The target is a DUF4351 domain-containing protein from Cyanophyceae, or possibly one domain of it. Its binding site is helical and combines exposed hydrophobic side chains with acidic and basic ones.

Target sequence: MRESVIYQDIRESGKAQGREEGRREEAVSLILRLLNRRLGEISSTLSQQIQELSLEQLETLGEALLDFTSLTDLTTWLSEIET

Starting minibinder, 74 residues: SPSAAAARARRRRIRALFRQLIDLQDDDGGDDASPRIIDRALDALETFARQAPRSGSPAAFEREFESFKRLLSQ

The binder has three helices, of which the first two face the target. All structures and binding changes here are computed predictions, not measurements. Each variant carries binder substitutions and is compared with the parent sequence, the best design up to that point.

The variant p.Ile14Gln/p.Ile38Lys/p.Leu42Ile is predicted to bind far worse. In the parent, Ile14 rests on target Glu63 and Leu66, Ile38 on target Arg33, and Leu42 on target Arg33, Leu34 and Arg37. The variant cannot be placed reliably. Lost hydrophobic packing or repulsion between the new lysine and the arginines could be responsible.

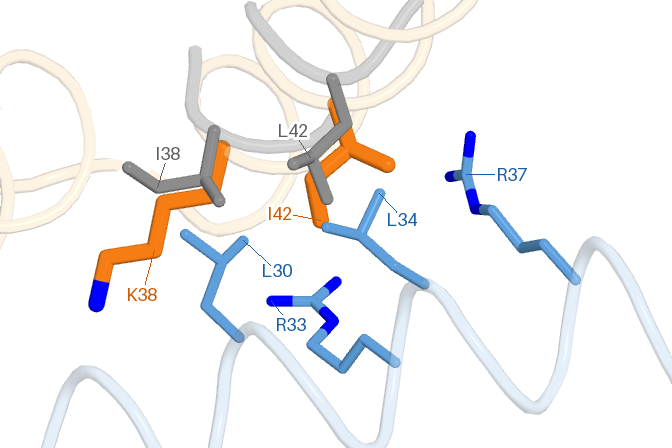
Substitutions p.Leu42Ile/p.Ile38Lys near target Leu30, Arg33, Leu34 and Arg37, with old side chains gray, new ones orange and target residues blue. In every panel, a dashed line is a polar contact in that particular model; only those that persist from model to model count as bonds in the text.

With p.Phe18Pro, predicted binding is greatly reduced. The ring of Phe18, in helix 1, lies against target Leu30, Ile31, Leu34, Glu59 and Gly62. Proline probably both empties this space and distorts the helix, and no dependable binding geometry emerges.

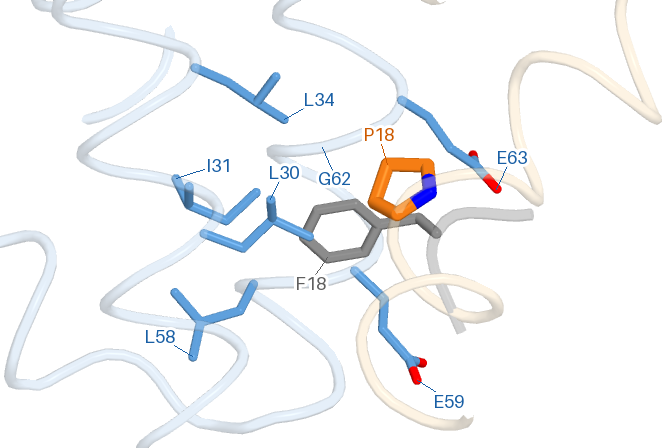
Substitution p.Phe18Pro near target Leu30, Ile31, Leu34, Glu59 and Gly62.

The substitution p.Phe61Ile ranks higher and enters the parent sequence. Neither side chain at this helix 3 position keeps contact with the target, so the interface offers no explanation. An effect on the binder's own packing is possible.

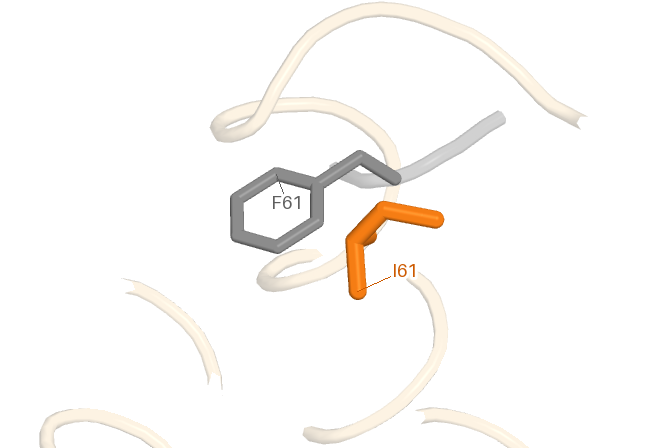
Substitution p.Phe61Ile, with no target residue close enough to draw.

The combination p.Ile22Glu/p.Glu46Gln/p.Ala49Ile underperforms severely in silico. Ile22 had packed against target Arg23, Ala27 and Leu30, and Ala49 against target Leu66, while Glu46 touched target Leu34 and paired with target Arg37 and Arg38. The variant's placement is uncertain. Putting charge on a nonpolar patch, neutralizing an acid and enlarging a small side chain are all plausible costs.

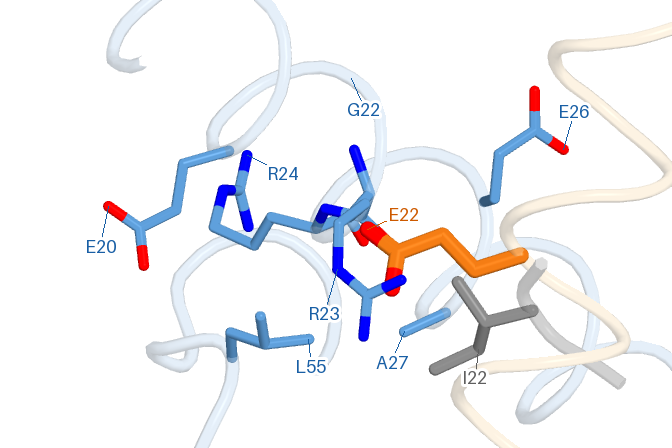
Substitution p.Ile22Glu, overlaid on the parent pose, near target Arg23, Glu26 and Ala27.

For p.Arg10Tyr/p.Arg19Ala/p.Asp39Asn/p.Glu46Asp, the predicted damage is large. All these positions formed salt bridges: binder Arg10 to target Asp67, binder Arg19 to target Glu59, Asp39 to target Arg33 and Arg37, and Glu46 to target Arg37 and Arg38. Only position 46 stays charged, with a shorter reach, which may explain why the model cannot settle on a complex.

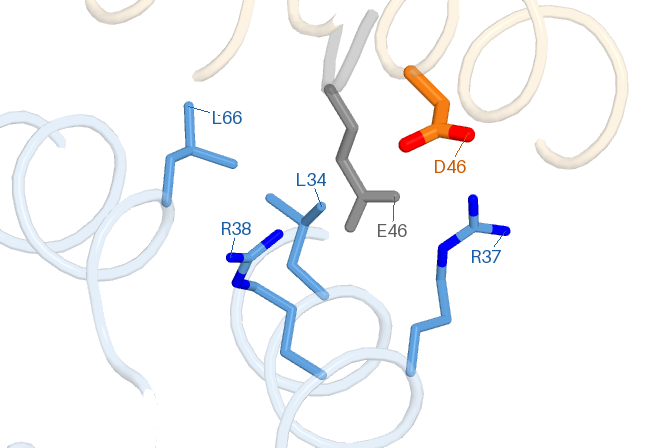
Substitution p.Glu46Asp, overlaid on the parent pose, near target Leu34, Arg37 and Arg38.

The variant p.Arg15Met/p.Ile38Leu/p.Ala49Gly ranks far lower. Arg15 had hydrogen-bonded to target Thr60 and paired with target Glu63. Methionine can do neither, and lies on target Ala27, Ile31 and Glu59 in a shifted complex. Position 38 moves from target Arg33 to Arg37, and Gly49 only grazes target Leu66. Binder Arg10 trades target Asp67 for Glu63, and Phe18 loses target Ile31 and Glu59. The new contacts apparently fail to compensate.

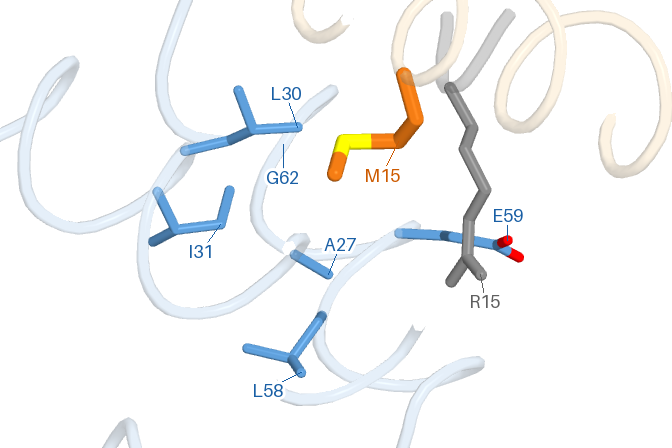
Substitution p.Arg15Met, with the parent overlaid on the new pose, near target Ala27, Ile31 and Glu59.

Predicted binding is improved by p.Ile22Val/p.Gln25Ala/p.Asp32Pro/p.Phe68Val, and all four are carried forward. Val22 preserves the packing on target Arg23, Ala27 and Leu30. Ala25 still touches target Glu26 but gives up glutamine's hydrogen bond to it and the contact with target Leu30. Loop position 32 and helix 3 position 68 have no lasting target contact, so the source of the gain is unclear.

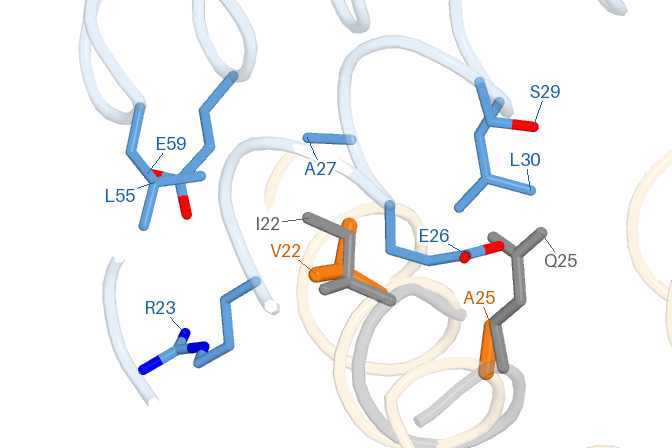
Substitutions p.Ile22Val/p.Gln25Ala near target Arg23, Glu26, Ala27 and Leu30.

The variant p.Arg11Asn/p.Arg15Thr/p.Phe18Leu/p.Asp39Gln is predicted to bind much worse. Arg11 only brushed target Glu63, but Arg15 and Asp39 held salt bridges, and Phe18 covered the target's hydrophobic patch. No reliable complex results, perhaps because charges disappear while leucine supplies less surface than the ring.

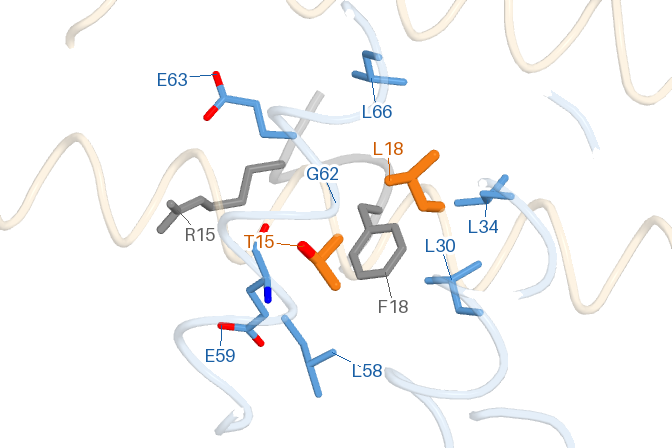
Substitutions p.Phe18Leu/p.Arg15Thr near target Leu30, Leu34, Glu59 and Glu63.

With p.Arg10Gln/p.Arg11Asn/p.Asp28Leu/p.Asp39Leu, the design underperforms by a wide margin in silico. Arg11 and the loop residue Asp28 made only glancing contacts, the latter with target Arg19. The likelier costs are neutralizing Arg10, partner of target Asp67, and Asp39, partner of target Arg33 and Arg37, although the variant's position is too uncertain to check.

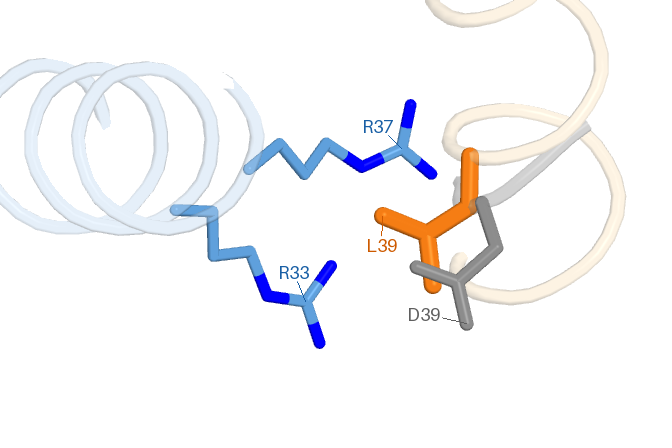
Substitution p.Asp39Leu, overlaid on the parent pose, near target Arg33 and Arg37.

Predicted binding is essentially unchanged by p.Arg11Pro/p.Arg19Lys/p.Asp23Ser, and the parent stays. Pro11 rests on target Glu63. Lys19 still touches target Glu59 but forms no salt bridge, and Ser23 loses the one to target Arg23. These helix 1 charge pairs seem dispensable.

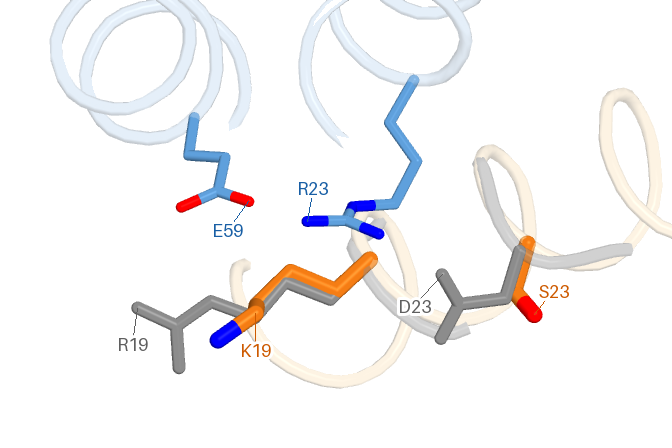
Substitutions p.Arg19Lys/p.Asp23Ser near target Glu59 and Arg23.

The substitution p.Arg50Ala is predicted to be tolerated, without a gain, and is not kept. In this parent, Arg50 of helix 2 has no persistent target contact, and alanine adds none.

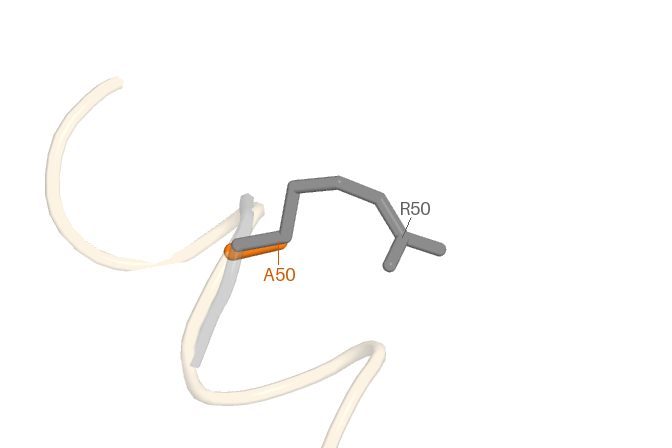
Substitution p.Arg50Ala, with no target residue within drawing range.

The variant p.Ala9Leu/p.Arg13Gly/p.Ser34Ala outperforms the parent in silico and replaces it. Positions 9 and 13 in helix 1 and position 34 in helix 2 make no stable target contact before or after, so contacts do not account for the result.

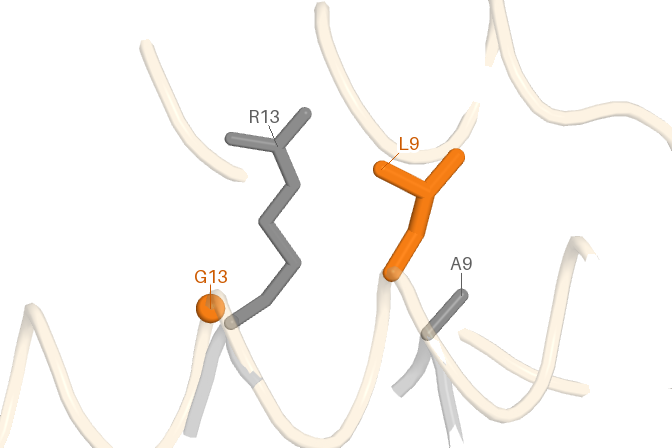
Substitutions p.Ala9Leu/p.Arg13Gly, with no target residue near enough to show.

For p.Arg10Gly/p.Asp26Leu/p.Ala49Met, predicted binding falls sharply. Leu26 removes a like-charge encounter with target Glu26 and packs on target Arg19, Gly22, Arg23 and Glu26, while binder Asp27 gains a salt bridge to target Arg19. However, Gly10 cannot pair with target Asp67. Met49 still touches target Leu66, but binder Glu46 loses target Leu34 and Arg38, and Asp39 loses a backbone hydrogen bond with target Arg37. The losses seem to outweigh the gains.

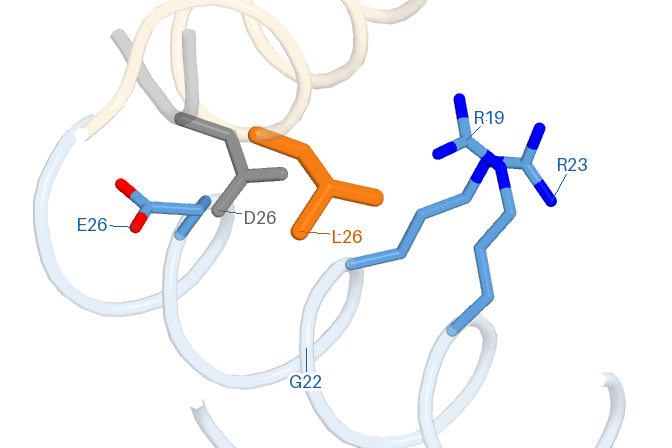
Substitution p.Asp26Leu near target Arg19, Gly22, Arg23 and Glu26.

The combination p.Leu21Ile/p.Asp43Thr/p.Thr47Asp is predicted to be advantageous and becomes the parent sequence. Ile21 sits against target Leu30, which leucine only skimmed. Thr43 exchanges a salt bridge to target Arg37 for a hydrogen bond, and position 47 stays out of contact. Closer hydrophobic packing may help, though no substitution is tested alone.

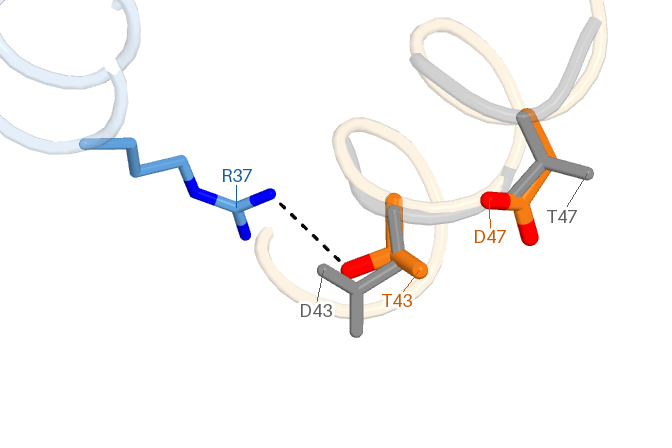
Substitutions p.Asp43Thr/p.Thr47Asp near target Arg37.

The variant p.Phe18Tyr/p.Asp39Glu/p.Leu45Arg ranks much lower. Tyr18 hydrogen-bonds to the backbone of target Ala27 but leaves target Leu30. Arg45 bonds to the backbone of target Gly62, abandoning leucine's packing on target Leu66. Glu39 pairs with target Arg33 as well as Arg37, but loses the backbone hydrogen bond. Binder Leu42 also loses target Leu30 and Arg33, and Arg10 loses target Asp67. New polar bonds appear to be a poor exchange for hydrophobic packing here.

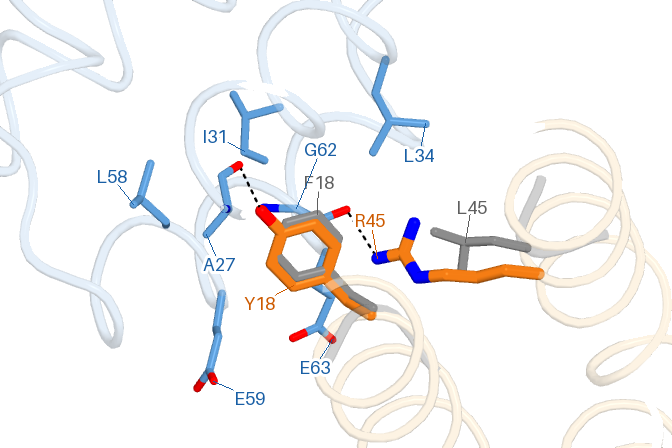
Substitutions p.Phe18Tyr/p.Leu45Arg near target Ala27, Ile31, Leu34 and Gly62.

With p.Asp23Gln, predicted binding is about the same, so the parent is retained. The salt bridge to target Arg23 gives way to faint contacts with target Ala16, Arg19 and Arg23. Like the earlier serine, this suggests that position 23 needs no charge.

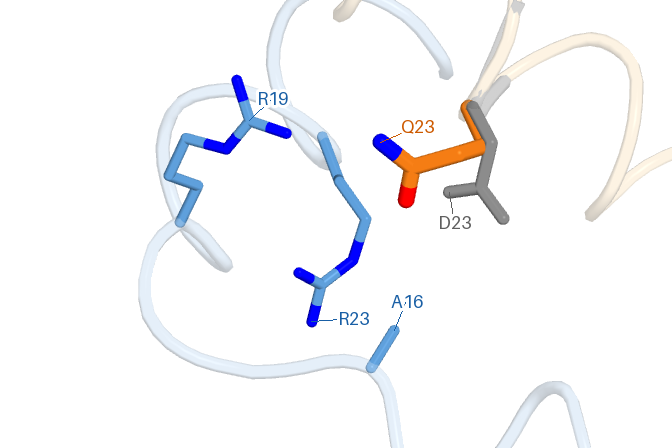
Substitution p.Asp23Gln, with the parent overlaid on the new pose, near target Ala16, Arg19 and Arg23.

The combination p.Arg15Gly/p.Arg19Gln/p.Ile21Met/p.Glu46Gln is predicted to be very damaging. Gly15 loses the bonds to target Thr60 and Glu63, and neighboring Ile14 lifts off target Glu63. Gln19 and Gln46 still touch target Glu59 and Leu34, respectively, but lose their salt bridges, and Met21 hardly reaches target Leu30. Because the bridge from position 19 seemed dispensable earlier, positions 15 and 46 are stronger suspects.

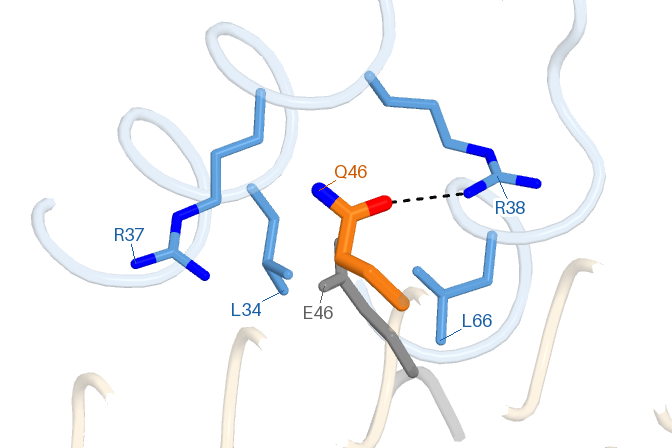
Substitution p.Glu46Gln near target Leu34, Arg37 and Arg38.

The variant p.Arg11Asp/p.Arg15Lys/p.Phe18Ala/p.Asp39Glu is predicted to bind far worse. Its docking is unresolved. Lys15 and Glu39 keep the charges that paired with target Glu63 and Arg37 but alter their geometry, and Asp11 puts an acid near target Glu63. Removing the Phe18 ring from the hydrophobic patch is probably costly, given the proline result.

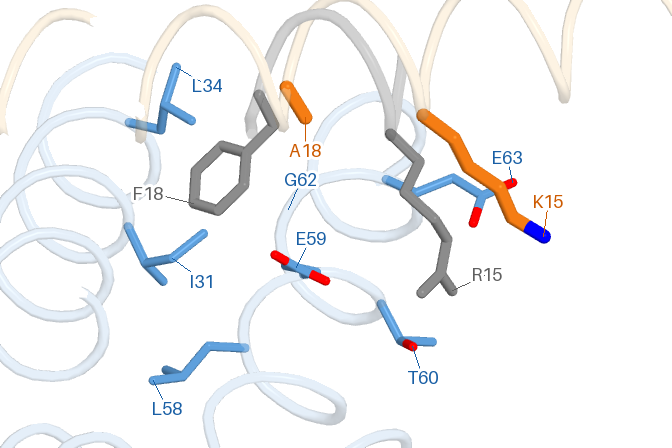
Substitutions p.Arg15Lys/p.Phe18Ala near target Ile31, Leu34, Glu59, Thr60 and Glu63.

The best design is the parent formed by p.Leu21Ile/p.Asp43Thr/p.Thr47Asp, which includes all earlier retained substitutions. It ranks far higher than the start and has a confidently predicted interface.

Final sequence: SPSAAAARLRRRGIRALFRQIVDLADDDGGDPAAPRIIDRALTALEDFARQAPRSGSPAAIEREFESVKRLLSQ

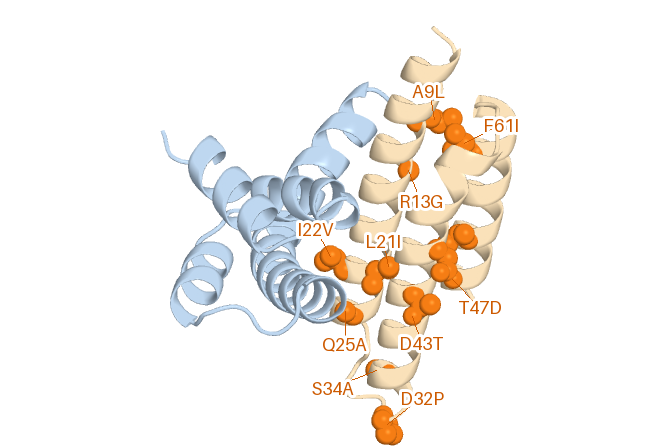
The final complex, with the target pale blue, the binder pale orange and side chains that differ from the start as orange spheres.

The predictions favor a hydrophobic center flanked by complementary charges. Binder Phe18 covers target Ala27, Leu30, Ile31 and Leu34, and every variant replacing it ranks far lower. Aliphatic side chains suit its surroundings: binder Ile21, Val22 and Leu42 meet target Leu30, while Ile14, Leu45 and a small Ala49 meet target Leu66.

Around this center, the predictions favor arginines at binder positions 10 and 15, facing target Asp67 and Glu63, and acids at 39 and 46, facing target Arg37 and, for 46, Arg38. These preferences are inferred from combined substitutions. Binder positions 11, 19, 23, 25, 43 and 50 allow more freedom, and positions outside the interface can improve the ranking. The predictions argue against replacing the central ring, putting polar groups on the hydrophobic contacts, resizing Ala49 or neutralizing the flanking charges.